Tuning a minibinder against a DUF1413 protein

The surface this binder covers runs along one helix of a DUF1413 domain-containing protein from Coriobacteriia and spills onto the neighboring strands and loop. It is rich in positively charged side chains, with polar and nonpolar groups between them. The binder, a 66-residue miniprotein, lays its first helix across this surface, with some support from its second.

Target sequence: MNHAKWLEQARQYLDTNVKVGQTFECKSLFPEHKWNQLTRGERISFGQYFANEVKEGRIPGVIRIDRAKNNHSIYKKDN

Starting binder: SPSNEERDRLEGLAEHLWGIILDVQDLVEEAEREGSGAARSLQEIVDSLKTIYEALVRLTIVEEAQ

The two are predicted to dock like this:
């Protein structure tokens, strides 16, 4: 799995499909069939990578705000 | 062996723990900027949490046992 390539696809989705004020999980940024092809380890690894990029401010306008019922992180496009 | 439902919950728990680790890393960075003596202890906490995180991740990816 290439984290940078996956992140770029996630950024393109965020720019075109997610409005300010919308919340999302990391998996929401990808077609379901593409996400489901990942192993659990790959999903965890990308989730970690994505969270790090949000923390460092490298995904503009995105913050981590909460966790879903199943403990997954919830993000928000705040600008 | 965990069930698929248990693995989904453990996967989310690992994600949550990573969020906690990042929050403590913010405290390390703040302590370093301020010259606080707590920076080293906070970094040790981060390192311990990462070790726990790795164990949790291994549990979530165990396959075909039971």
């Amino acid at each position: 799995m290439n984290h940078a390539k996956w992140l770029e696809q996630a950024r393109q989705y965020l720019d075109t499909n997610v409005k300010v004020g919308q919340t999302f999980e990391c998996k929401s940024l990808f077609p379901e069939h593409k996400w489901n092809q990942l192993t659990r380890g790959e999903r965890i690894s990308f989730g970690q990578y994505f969270a790090n990029e949000v923390k460092e401010g490298r995904i503009p306008g995105v913050i981590r705000i909460d966790r879903a019922k199943n403990n997954h992180s919830i993000y928000k496009k705040d600008n | 062996s965990p069930s698929n439902e248990e693995r989904d919950r453990l996967e989310g728990l690992a994600e949550h723990l990573w969020g906690i680790i990042l929050d403590v890393q913010d405290l390390v960075e703040e302590a370093e900027r301020e010259g606080s003596g707590a920076a080293r202890s906070l970094q040790e906490i981060v390192d311990s949490l990462k070790t726990i995180y790795e164990a949790l991740v291994r549990l979530t990816i165990v396959e075909e046992a039971q």

Every structure here is predicted, and every change in binding comes from a computer model's assessment, with nothing measured. Each variant makes one or two swaps in the template, meaning the best design so far, and is compared with it. Swaps always refer to binder residues.

Variant R7L has a far higher predicted affinity than the starting design. The original arginine, early in the binder's first helix, lies against target R40, putting two positive charges side by side. Leucine keeps the contact without the charge, and relief of that repulsion probably explains the gain. Binder N4 and D8 also pick up hydrogen bonds to the target. R7L enters the template.

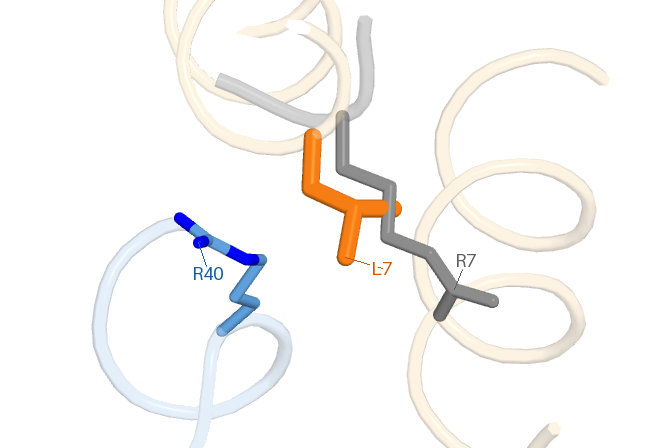
R7L beside target R40, with the old side chain in gray, the new one in orange and target residues in blue. The close-ups each come from a single predicted structure, whose polar contacts are dashed; the discussion ignores those that don't recur across predictions.

With E15F applied, binding is presumably maintained. The glutamate hydrogen-bonds to target H72 and the backbone of S73, whereas phenylalanine rests against target R43, I44, G47 and H72. Binder D8 loses its hydrogen bonds to target N70 and H72, while new ones form elsewhere. The gains and losses appear to cancel, and the template keeps E15.

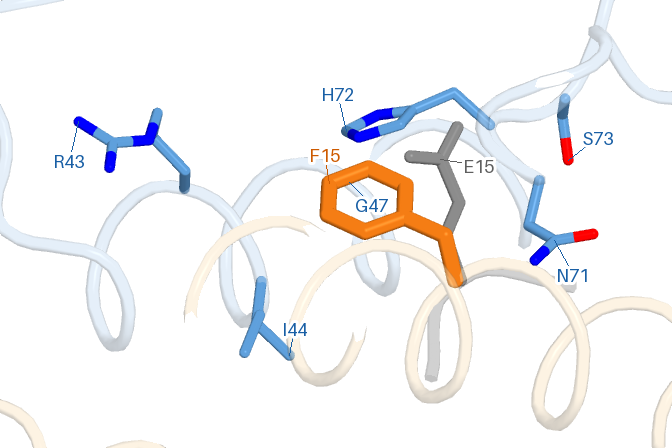
E15F among target R43, I44, G47, H72 and S73.

The pair L7F and D26L is likely detrimental to binding. Phenylalanine meets target R40 much as leucine does. Farther along the helix, L26 still touches target K55 but cannot form the aspartate's salt bridge, and binder N4 loses its backbone hydrogen bond to R40. Either swap could be responsible, and neither is kept.

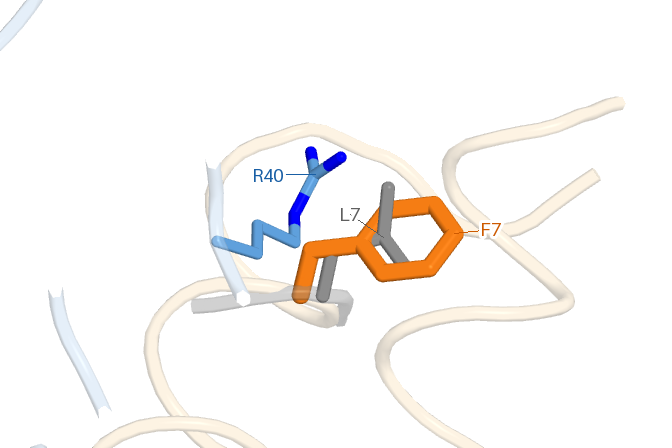
L7F next to target R40.

I'd call E15F with D26T a predicted winner. F15 again settles against target R43, I44, G47 and H72, while threonine gives up the salt bridge to target K55 and only grazes it. On the second helix, binder E64 gains a salt bridge to target R40. Since E15F alone is neutral, D26T seems to tip the balance, at least alongside F15, though its own contacts don't show why. Both swaps join the template.

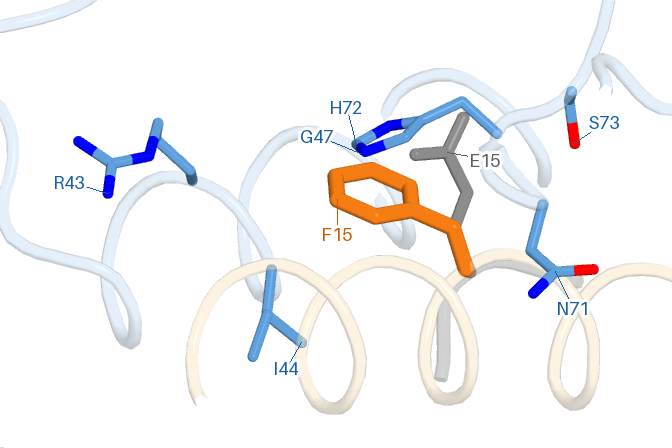
E15F with target R43, I44, G47, N71, H72 and S73.

Relative to the template, E11N with G12N seems to strongly disfavor complex formation in the model. Binder E11 forms salt bridges to target R40 and R43, and G12 sits just within reach of target N70, N71 and H72. The variant cannot be placed reliably on the target, so its contacts are unknown. Losing the charge, or crowding the space that glycine leaves, could each do harm. The template stands.

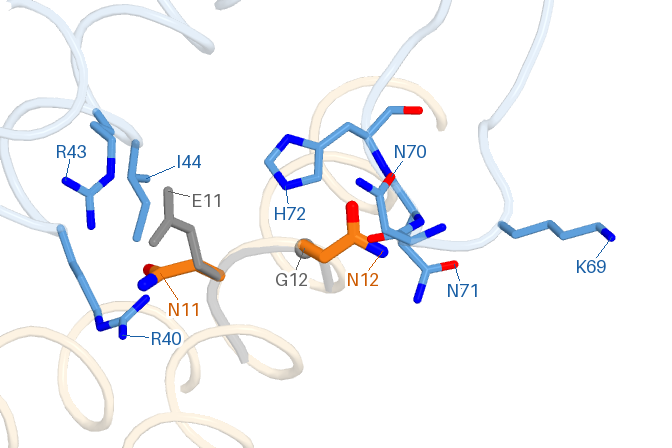
E11N and G12N laid onto the earlier design's pose, near target R40, R43, N70, N71 and H72.

With P2L and H16R in place, predicted binding is stronger than for the template. Position 2, in the binder's opening loop, has no lasting contact with the target before or after. R16 lies against target R67 and N71, as the histidine does, but loses the hydrogen bonds to N71 and brings a positive charge near R67. These contacts don't explain the improvement, and neither swap can claim it alone. Both are carried forward.

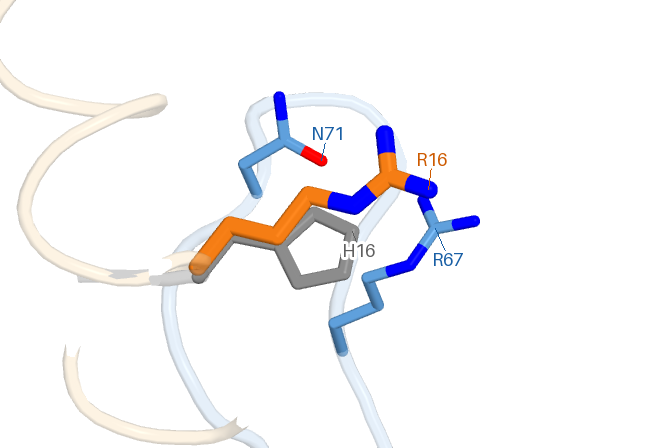
H16R alongside target R67 and N71.

The variant combining L22Y and E29Q has a lower predicted affinity. Tyrosine keeps the leucine's contacts with target A51 and K55 and extends to R64. Glutamine removes a like-charge pairing with target E56, but also the salt bridge to K55. That lost bridge may matter, or the larger ring may shift the helix, since binder E11 and F15 both shed contacts. Neither swap stays.

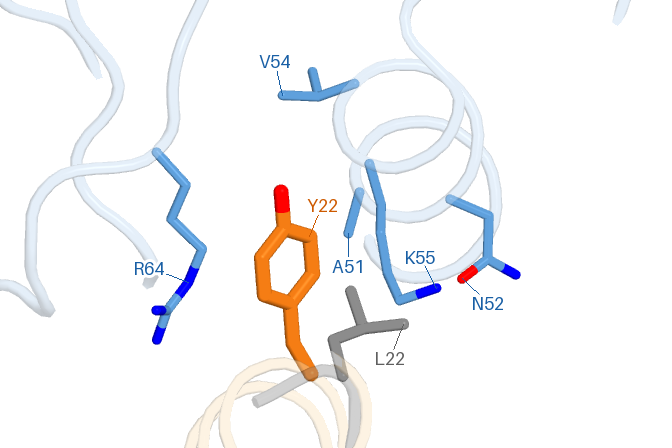
L22Y near target A51, K55 and R64.

With E11F and W18Y applied, binding is expected to be sharply reduced. Phenylalanine touches the same target residues as E11, but without the salt bridges to R40 and R43. Tyrosine preserves the tryptophan's contact with target Q48 and its hydrogen bond to N52, and also reaches A51. The missing charge is the more obvious suspect, although the smaller ring could contribute. The template is unchanged.

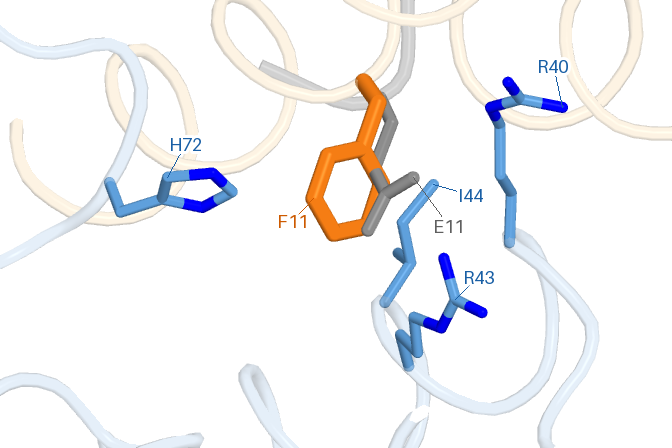
E11F among target R40, R43, I44 and H72.

L22Y together with E64S is likely very detrimental to binding. Y22 again reaches target R64, and binder E11 and F15 again lose contacts. Serine is short and uncharged, and gives up E64's salt bridge to target R40 and hydrogen bond to its backbone. The drop is larger than when L22Y is paired with E29Q, which suggests that E64 is the more valuable glutamate. Both swaps are dropped.

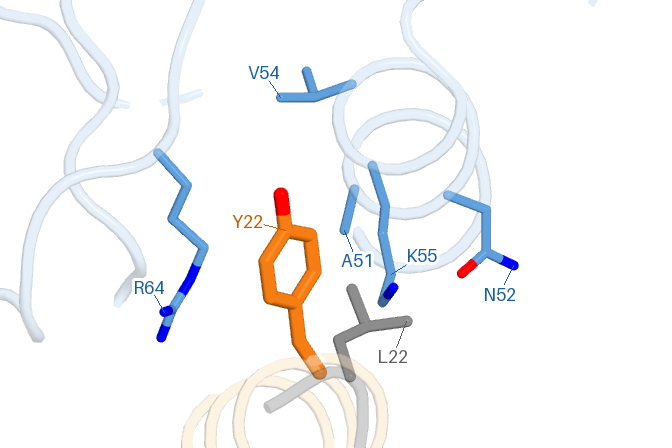
L22Y with target A51, N52, V54, K55 and R64.

I'd call T60W a predicted loser by a wide margin. This threonine on the second helix nestles against target R40 and I44. Tryptophan touches G41 and I44 instead, and binder E11 and F15 both lose close packing with target R43. The big ring probably disturbs the fit of the first helix, and extra hydrogen bonds from binder E64 do not make up for it. T60 stays.

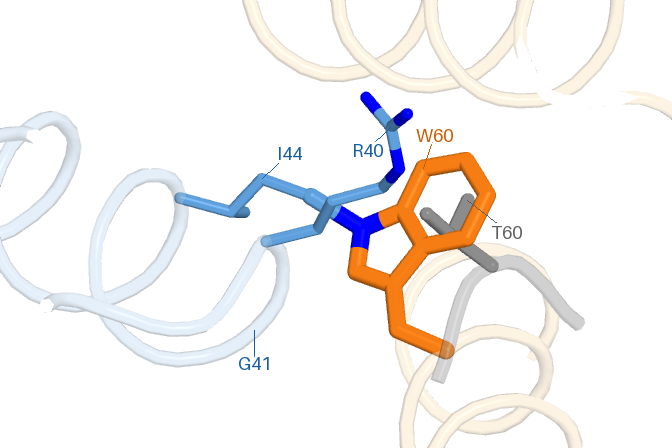
T60W beside target R40, G41 and I44.

In the model, L7R with F15E seems to disfavor complex formation. Both swaps restore starting residues. Arginine returns a positive charge to the vicinity of target R40, and glutamate trades the ring's contacts with target R43, I44 and G47 for hydrogen bonds to H72 and S73. The result fits the earlier benefit of R7L, though both positions may share the cost here. The template keeps L7 and F15.

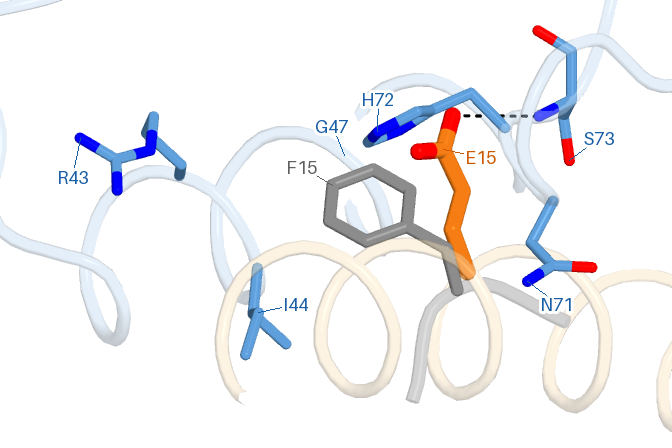
F15E among target R43, I44, G47, H72 and S73.

With G19D in place, computed binding is weaker than for the template. The glycine, midway along the first helix, hydrogen-bonds to target R64 through its backbone. Aspartate replaces that with a salt bridge to R64 and a hydrogen bond to target S73. That looks attractive on paper, but fitting a side chain into this close approach, and stripping water from its charge, may cost more than the bonds return. G19 stays.

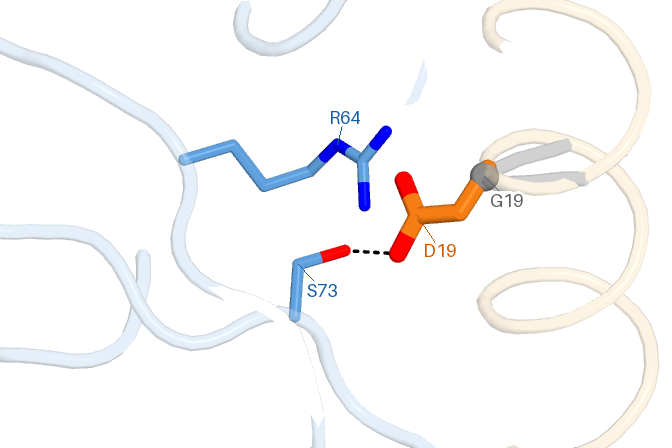
G19D with target R64 and S73.

The variant carrying W18Y and E64L has a lower predicted affinity. Tyrosine once more keeps the hydrogen bond to target N52. Leucine at position 64 has no sustained contact with the target, so the glutamate's hold on T39 and R40 disappears. This is consistent with a useful acid near R40, but the effect of W18Y cannot be separated out. Neither swap is adopted.

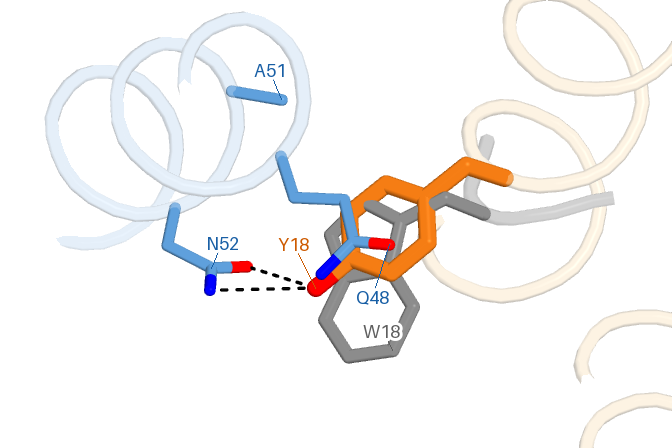
W18Y against target Q48, A51 and N52.

With F15T applied, binding is presumably reduced. Threonine cannot span the patch of target R43, I44, G47 and H72 that the ring covers, and merely brushes N71 and S73. It also lacks the hydrogen bonds that glutamate makes here, so it probably loses one way of engaging the target without gaining the other. F15 remains.

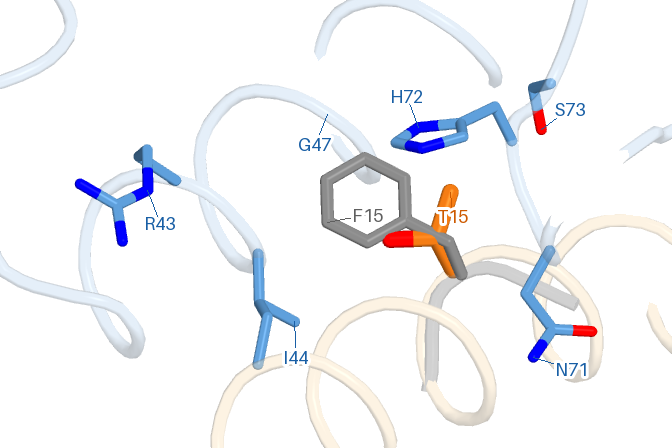
F15T near target R43, I44, G47, N71, H72 and S73.

R16K is likely detrimental to binding relative to the template. Lysine stays against target N71, with a hydrogen bond between their backbones, but loses the arginine's contact with target R67. Both side chains are positive, so shape may be the difference: the flat ends of two arginines can stack despite their like charges. The template keeps R16.

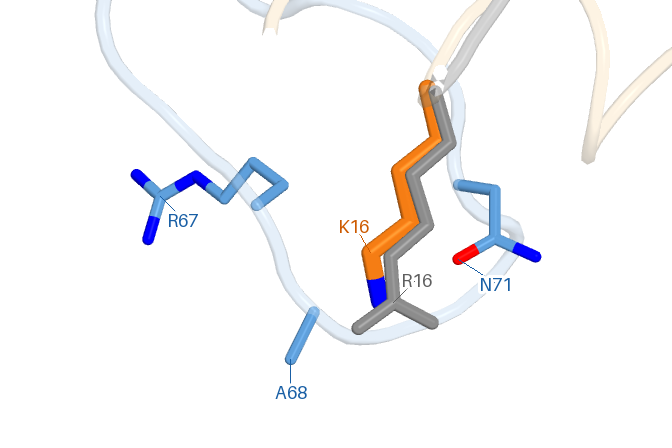
R16K beside target R67, A68 and N71.

I'd call L27M a winner for predicted binding. Neither leucine nor methionine at this first-helix position makes a persistent contact with the target, so the interface offers no explanation. The more flexible methionine might adjust how the binder's own helices fit together, but that is a guess. L27M goes into the template.

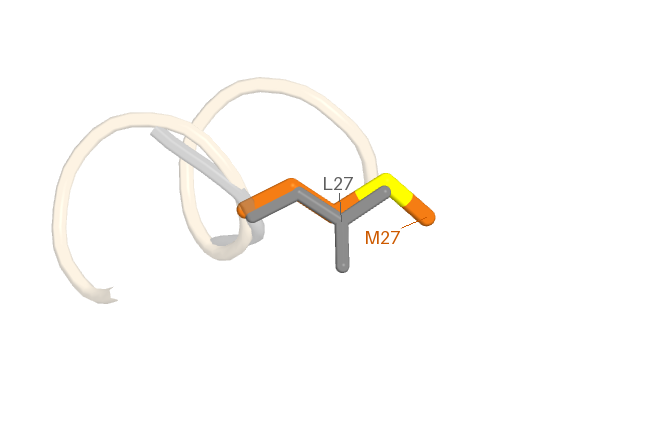
L27M, with no target residue close enough to draw.

Relative to the template, E54R seems to disfavor the modelled complex. Position 54 is on the second helix and has no regular target partner in either form. The swap does make the binder more positive, which could be unwelcome near an arginine-rich surface even without direct contact. E54 is retained.

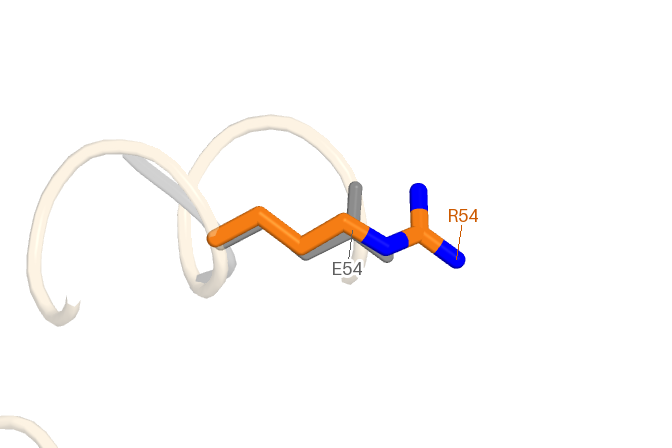
E54R, with no target residue near enough to show.

With L7Y and E29H in place, predicted binding is much weaker than for the template. Tyrosine still lies against target R40, while histidine loses the salt bridge to target K55 and hardly reaches it. Binder E11 and F15 also lose touch with target H72. Both an aromatic at 7 and the removal of E29 echo earlier setbacks, but neither is tested alone. The swaps are discarded.

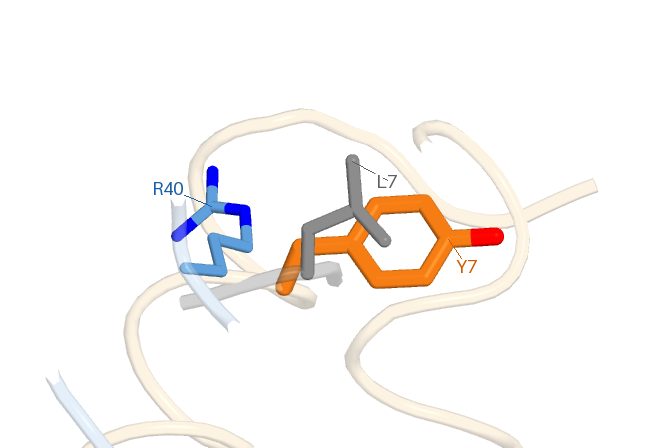
L7Y next to target R40.

The best design overall is the template as it stands after L27M. It carries P2L, R7L, E15F, H16R, D26T and L27M, has a confidently modelled interface, and is predicted to bind far better than the start.

Final binder: SLSNEELDRLEGLAFRLWGIILDVQTMVEEAEREGSGAARSLQEIVDSLKTIYEALVRLTIVEEAQ

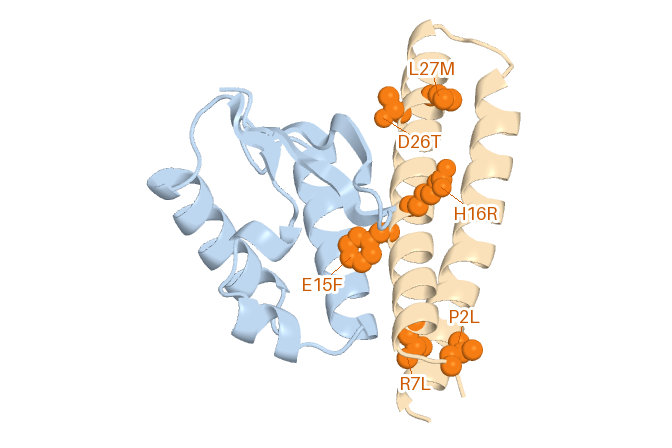
The final complex, with the target in pale blue, the binder in pale orange and the side chains that differ from the start as orange spheres.

The predictions favor a binder that surrounds target R40 and R43 with acids and nonpolar side chains. Binder E11 pairs with both arginines, D8 and E64 add salt bridges to R40, and leucine at 7 supplies contact without repulsion. Phenylalanine at 15 covers the patch around target I44, doing better than threonine and about as well as glutamate in a direct comparison. Arginine is preferred to lysine at 16.

Farther along, the favored design keeps binder W18 against target Q48 and N52, L22 against target A51 and K55, and the acids D23 and E29 paired with target R64 and K55. Support for W18, L22 and E29 comes only from paired swaps, and D23 is never varied. Threonine at 26 and methionine at 27 are favored despite little or no target contact.

The predictions argue against a positive charge at 7 or 54, against removing the acids at 11 and 64, and against adding bulk at G19 or T60. They also caution against chasing salt bridges for their own sake: the variant that gains one at 19 fares worse, while the best design does without the one at 26.